The target is an anti-sigma factor antagonist from Alteromonadales.

Target sequence: MSLSNEKVNDSTIVINIDEQRFDAVTAPRFKQYFLDTVGAQSCNVVLDLSRVNFMDSSGLGVLISSLKHLNSQGAIVLVGIQSNVQALMTLTRMDRLFPQCANVEEALNLAVS

Starting minibinder sequence: SPKVADAALIAGFFPGAIDVYREFDFPLEDLKDVKENVEAYLAEVERFLEENPEDAEVLEKVRSALEEIEERLDEIIAEKEAQ

All structures and effects on binding described here are computational predictions, not measurements.

## Variant 1: positions 34 and 37

Val34Glu and Asn37Gln alter the binder's second helix, where Val34 lies against target Thr92 and Arg93, and Asn37 hydrogen-bonds to the backbone of target Leu91. After these swaps, the binder is expected to bind far more loosely than its parent, the best design so far, which is retained. No reliable pose emerges. A crowded, charged glutamate or a displaced hydrogen bond could be responsible.

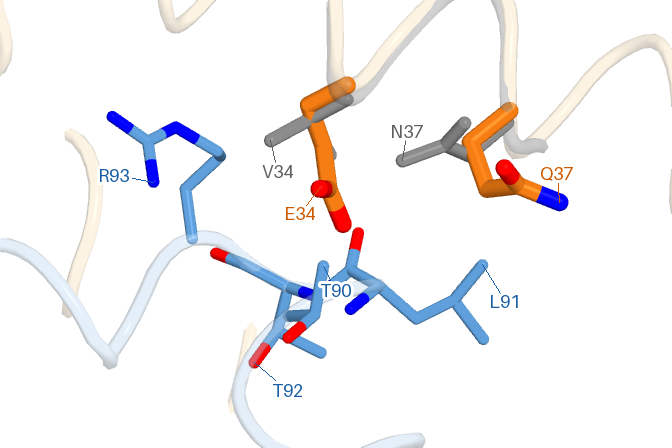
Val34Glu and Asn37Gln, overlaid on the parent's pose near target Leu91, Thr92 and Arg93, with old side chains gray, new ones orange and target residues blue. Dashes in these pictures mark polar contacts in a single prediction; some don't hold up in repeat predictions, and the text doesn't count them.

## Variant 2: position 16

Gly16Ala changes a first-helix residue that only grazes target Ser57 and Leu60. The swap tightens the predicted hold on the target, and this variant becomes the parent. Alanine rests against both residues, probably filling a small gap while also favoring the helix.

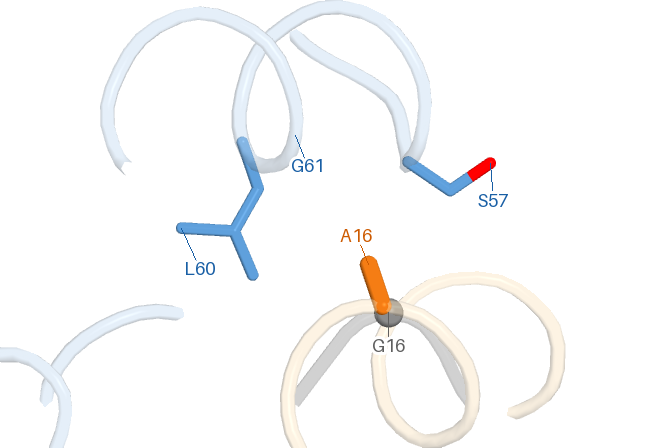
Gly16Ala beside target Ser57, Leu60 and Gly61.

## Variant 3: positions 12 and 34

Gly12Ser, in the first helix, accompanies Val34Tyr. The glycine brushes target Ser57, and the valine contacts Thr92 and Arg93. This variant is predicted to bind much worse and is discarded. Ser12 remains marginal, while Tyr34 exchanges Arg93 for Leu91. Binder Leu9 and Phe14 lose contacts, suggesting that added bulk displaces the first helix.

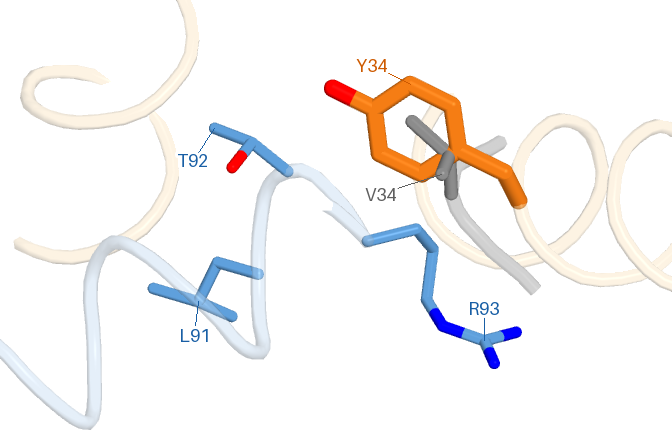
Val34Tyr beside target Leu91, Thr92 and Arg93.

## Variant 4: positions 13, 14, 30 and 72

Phe13Ala, Phe14Leu, Asp30Ile and Arg72Lys are combined. In the first helix, Phe13 spans target Met55 to Ser57, Leu60, Leu88 and Thr92, and Phe14 meets Thr92. Second-helix Asp30 forms salt bridges with target Arg93 and Arg96; third-helix Arg72 has no stable partner. After these swaps, the modelled binding is looser, and the parent stands. Ala13 keeps only Ser57, Leu14 scarcely reaches Thr92, and Ile30 touches Arg93 without pairing charges. Lost packing and lost salt bridges may both contribute.

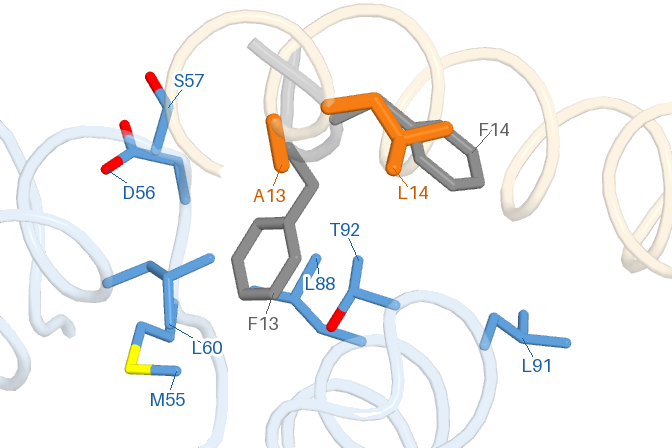
Phe13Ala and Phe14Leu near target Ser57, Leu60, Leu88 and Thr92.

## Variant 5: position 23

Glu23Arg reverses the charge of a first-helix residue that forms a salt bridge with target Lys68. The swap leaves the predicted hold looser and is dropped. Arginine still touches the lysine, but repulsion presumably replaces attraction.

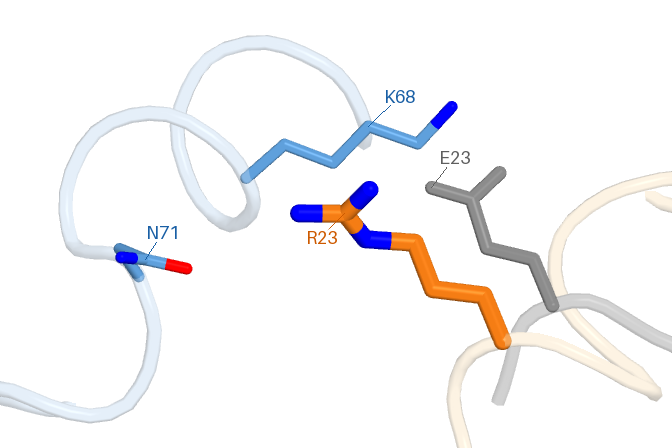
Glu23Arg beside target Lys68 and Asn71.

## Variant 6: position 13

Phe13Ala alone removes the ring that covers target Leu60, Leu88 and their neighbors. This variant is predicted to bind worse and is not kept. Alanine contacts only Ser57, while binder Ala16 and Ala17 lose target Leu60 and Met94, respectively. In this parent, nothing appears to compensate for the missing ring.

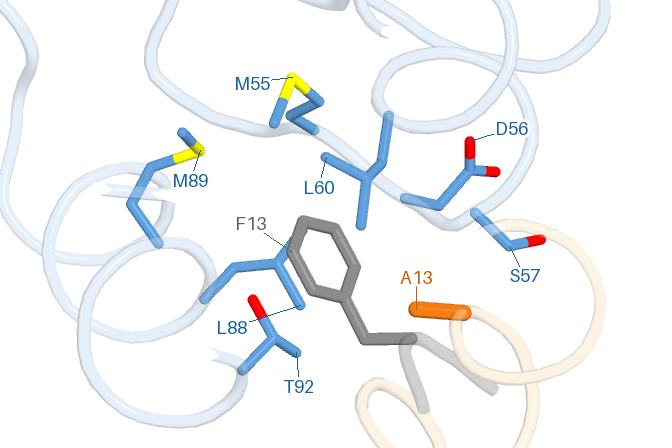
Phe13Ala near target Met55, Asp56, Ser57, Leu60 and Leu88.

## Variant 7: positions 17 and 24

Ala17Leu and Phe24Leu both fall in the first helix, where Ala17 touches target Met94 and Phe24 covers Leu67, Lys68 and Leu97. After these swaps, binding is expected to be far looser, so neither is retained. Leu17 gains Leu60 and Thr92, whereas Leu24 keeps only Leu97. Binder Ala16 and Tyr21 also lose contacts, consistent with crowding at position 17 compounding the loss of the ring.

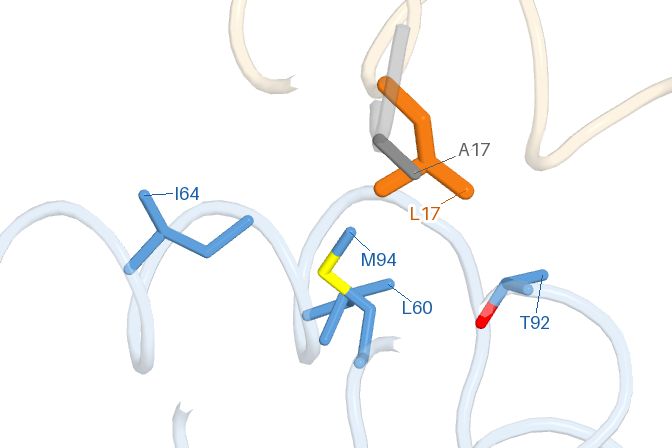
Ala17Leu among target Leu60, Ile64, Thr92 and Met94.

## Variant 8: positions 16, 23, 27 and 41

This variant combines Ala16Leu, Glu23Lys, Pro27Val and Tyr41Trp. Ala16 meets target Ser57 and Leu60, Glu23 pairs with Lys68, loop residue Pro27 touches Arg96, and second-helix Tyr41 touches Leu91. The swaps leave the predicted hold much looser and are discarded. Leu16 extends to Gly61 and Ile64, the salt bridge disappears, Val27 loses its partner, and Trp41 keeps Leu91. Charge reversal probably contributes, and leucine may overfill position 16.

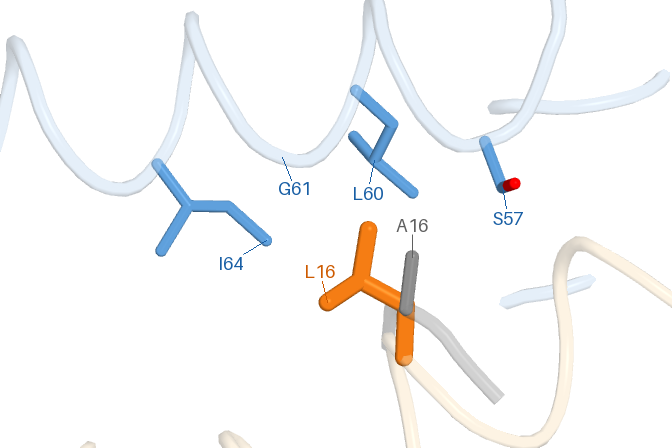
Ala16Leu beside target Ser57, Leu60, Gly61 and Ile64.

## Variant 9: positions 20 and 69

Val20Ser accompanies Ile69Val. First-helix Val20 contacts target Ile64, Met94 and Leu97, while third-helix Ile69 makes no lasting contact. This variant is predicted to bind better and becomes the parent. Ser20 retains only Met94, and binder Asp33 loses a salt bridge to target Arg93. The contacts do not explain the gain, which cannot be assigned to either swap alone.

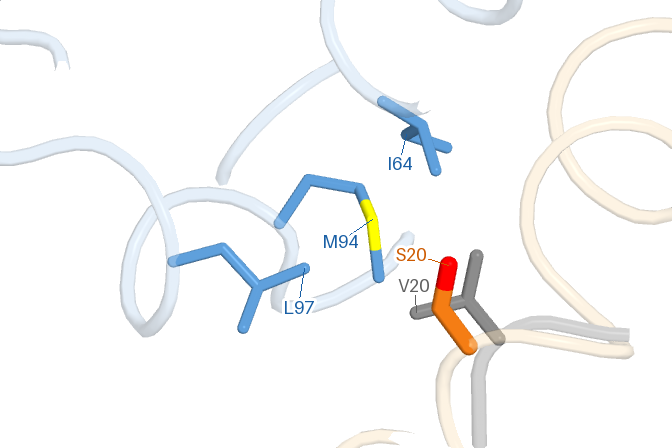
Val20Ser near target Ile64, Met94 and Leu97.

## Variant 10: positions 23 and 48

Glu23Asp shortens the partner of target Lys68, and Phe48Leu changes a second-helix residue with no steady target contact. After these swaps, the binder is expected to bind much as before, and the parent stays. Asp23 preserves the salt bridge, suggesting that charge matters more than length here.

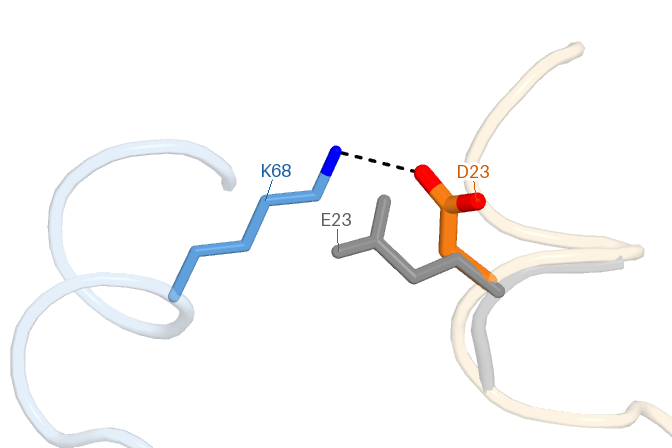
Glu23Asp beside target Lys68.

## Variant 11: positions 13, 26, 27 and 33

Phe13Val, Phe26Glu, Pro27Met and Asp33Gln are made together. Phe13 covers the target patch around Leu60 and Leu88. In the loop, Phe26 contacts target Arg93, Met94, Arg96 and Leu97, and Pro27 meets Arg96; second-helix Asp33 grazes Arg93. The predicted hold is looser, and the swaps are dropped. Val13 covers less surface, Glu26 trades its packing for a backbone hydrogen bond to Arg96, Met27 reaches both arginines, and Gln33 stays peripheral. Reduced nonpolar packing is a plausible cause.

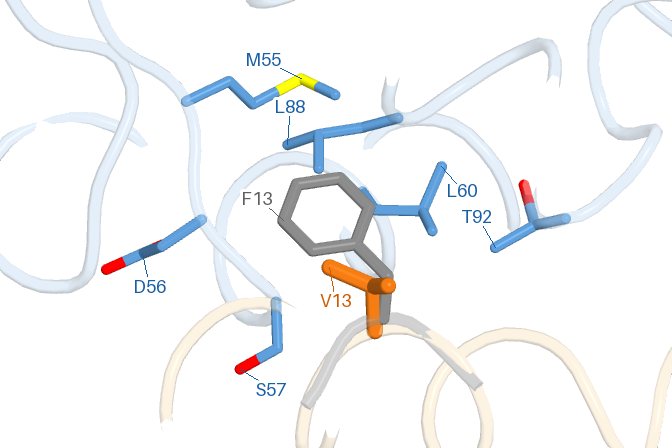
Phe13Val near target Ser57, Leu60, Leu88 and Thr92.

## Variant 12: positions 26 and 41

Phe26Leu and Tyr41Asp remove the rings lying against the target's Arg93 to Leu97 stretch and Leu91, respectively. This variant is predicted to bind about equally well and does not replace the parent. Leu26 keeps only Leu97, and Asp41 loses steady contact. A smaller nonpolar residue may suffice at position 26, perhaps helped by binder Ser20 shifting from target Met94 to Ile64.

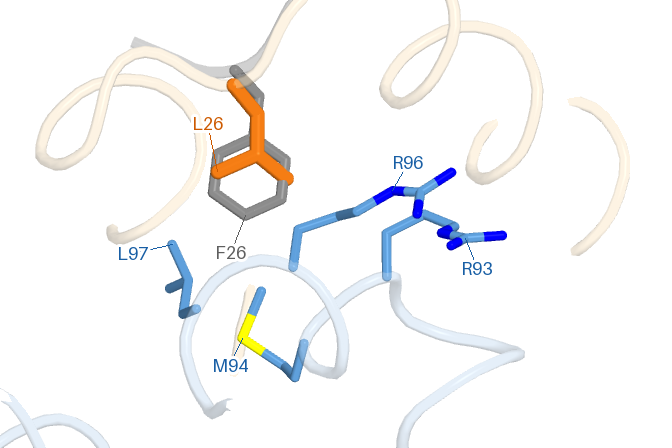
Phe26Leu near target Arg93, Met94, Arg96 and Leu97.

## Variant 13: position 41

Tyr41Asp alone replaces the ring resting on target Leu91. After this swap, the computed binding is essentially unchanged, and the parent is kept. Aspartate only skims Leu91, so the tyrosine's contact seems to contribute little.

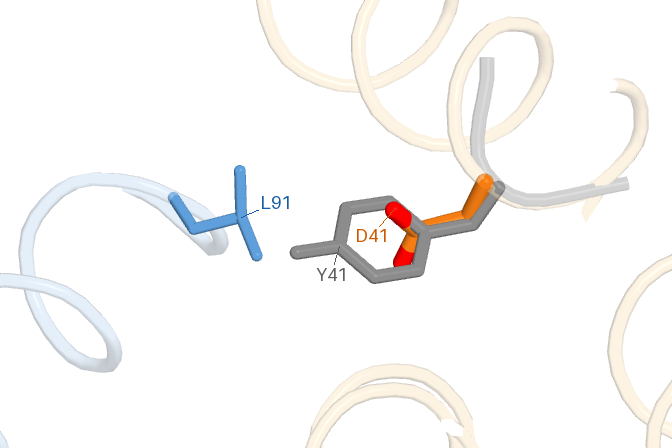
Tyr41Asp beside target Leu91.

## Variant 14: positions 9, 10, 20 and 26

Leu9Phe, Ile10Leu and Ser20Ala in the first helix join Phe26Trp in the loop. Leu9 touches target Phe54 and Asp56, Ile10 meets Leu88, Ser20 meets Met94, and Phe26 lies along Arg93 to Leu97. The swaps leave the predicted hold far looser and are discarded. Phe9 exchanges Phe54 for Leu88, which Leu10 now hardly reaches; Ala20 adds Ile64, and Trp26 keeps the same partners. The larger rings may fit poorly, but the contacts identify no clear cause.

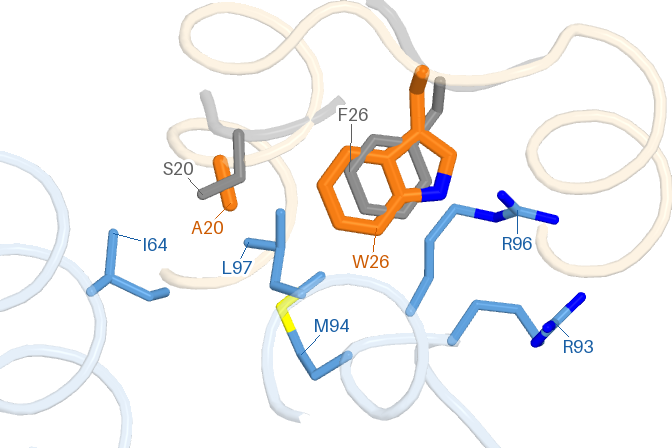
Phe26Trp and Ser20Ala near target Ile64, Arg93, Met94, Arg96 and Leu97.

## Variant 15: positions 24 and 27

Phe24Leu and Pro27Leu replace residues that contact target Leu67, Lys68 and Leu97, and target Arg96, respectively. This variant is predicted to bind worse and is set aside. Leu24 loses Leu67, Leu27 only brushes Arg96, and binder Ala17 and Ser20 lose target Met94. Leucine may lack the ring's reach, and the loop may miss proline's rigidity.

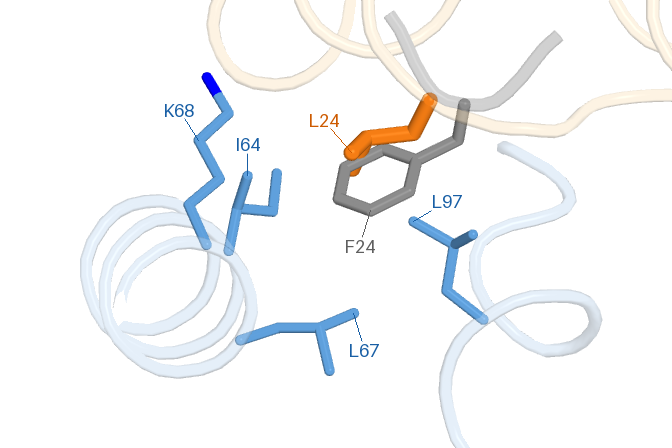
Phe24Leu near target Ile64, Leu67, Lys68 and Leu97.

## Variant 16: positions 10, 13, 17 and 23

Ile10Lys, Phe13Ala, Ala17Ser and Glu23Asp all lie in the first helix. Ile10 touches target Leu88, Phe13 covers Met55 to Ser57, Leu60 and Leu88, Ala17 meets Met94, and Glu23 pairs with Lys68. After these swaps, the binder is predicted to bind more tightly, and this variant becomes the parent. Lys10 adds Leu91, Ser17 adds Thr92, Asp23 keeps the salt bridge, and Ala13 makes only glancing contacts. Since Phe13Ala alone weakens predicted binding, its effect seems to depend on its neighbors, which may allow the helix to settle differently.

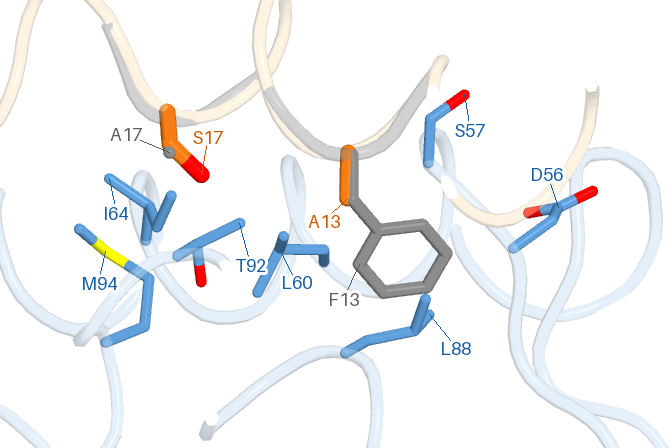
Phe13Ala and Ala17Ser near target Ser57, Leu60, Leu88, Thr92 and Met94.

## Variant 17: position 36

Glu36Ser changes a second-helix residue with no persistent target contact. The swap leaves the predicted hold as it was and is not adopted. Serine likewise finds no partner, which probably explains the lack of effect.

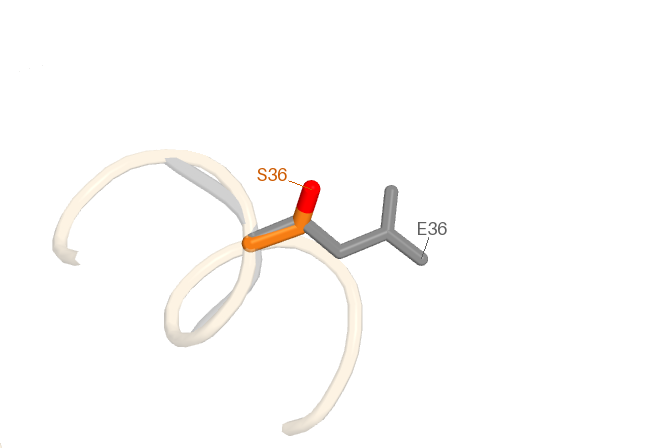
Glu36Ser, with no target residue near enough to draw.

## Variant 18: positions 8 and 39

Ala8Val and Glu39Gln alter residues of the first and second helices that do not steadily engage the target. This variant is predicted to bind about the same, and the parent remains. Neither new side chain makes a stable contact, so both positions appear to lie outside the interface.

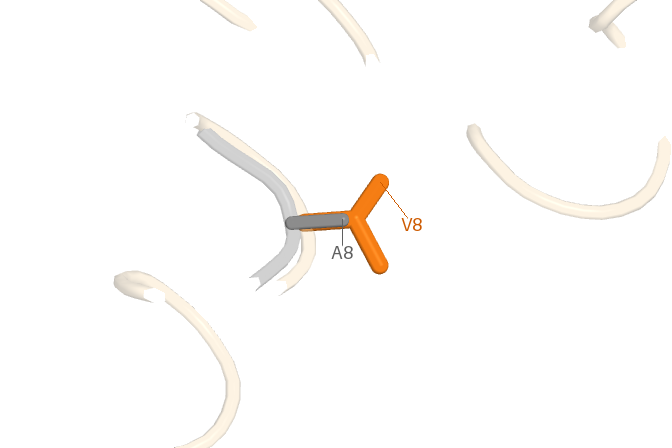
Ala8Val, with no target residue within drawing range.

## Variant 19: positions 17 and 27

Ser17Tyr and Pro27Trp replace residues touching target Thr92 and Met94, and target Arg96, respectively. After these swaps, the modelled binding is far looser, and both are discarded. Tyr17 trades Thr92 for Leu60 and Ile64, while Trp27 keeps Arg96. Binder Lys10, Ala16 and Ser20 lose contacts, suggesting that the tyrosine wedges the first helix away.

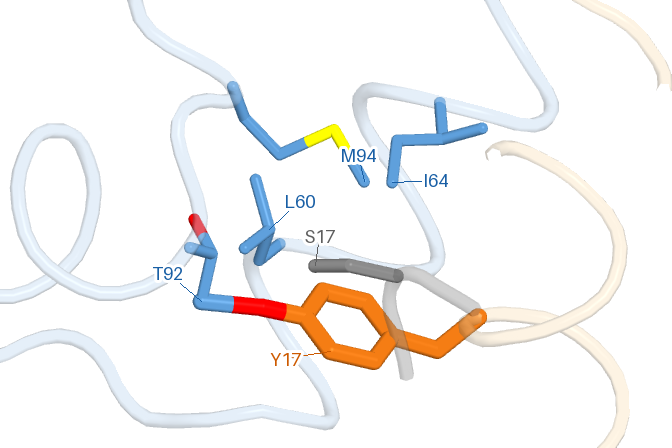
Ser17Tyr among target Leu60, Ile64, Thr92 and Met94.

## The resulting design and the target's preferences

The best design is variant 16, which carries Ile10Lys, Phe13Ala, Gly16Ala, Ala17Ser, Val20Ser, Glu23Asp and Ile69Val. It has a confidently modelled interface and is predicted to bind far better than the starting design.

Final sequence: SPKVADAALKAGAFPASIDSYRDFDFPLEDLKDVKENVEAYLAEVERFLEENPEDAEVLEKVRSALEEVEERLDEIIAEKEAQ

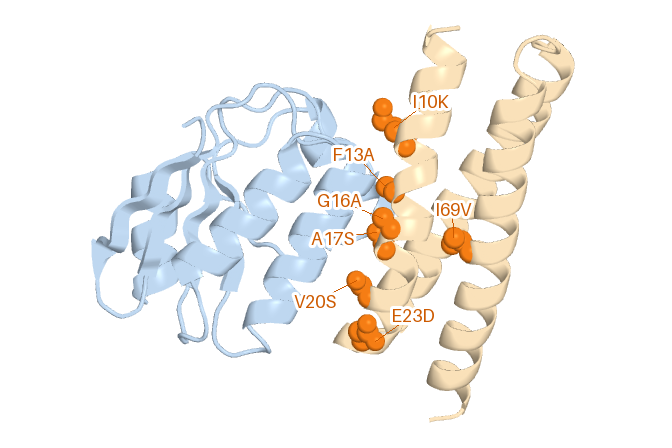
The final complex, with the target pale blue, the binder pale orange and side chains that differ from the start as orange spheres.

The predictions favor small side chains at binder positions 16, 17 and 20, facing the target surface around Ser57, Leu60 and Met94. Larger nonpolar residues surround them: Leu9 on target Phe54, Phe14 on Leu91 and Thr92, Phe24 on Leu67 and Leu97, and Phe26 along Arg93 to Leu97, where leucine also appears tolerated. Lys10 lies across target Leu88 and Leu91. Position 13 favors phenylalanine over alanine in isolation, but accepts alanine alongside the accompanying swaps.

The favored polar contacts are an acid at position 23 for target Lys68, Asp30 for Arg93 and Arg96, and hydrogen bonds from Tyr21 and Asn37 to the backbone of target Thr92 and Leu91, respectively. Of these, only position 23 is tested alone. Positions 8, 36, 39, 41 and 48 appear permissive.

The predictions argue most directly against a positive charge at position 23. On the weaker evidence of combined swaps, they also disfavor bulky residues at 16, 17 and 34, and the removal of Phe24 or Pro27.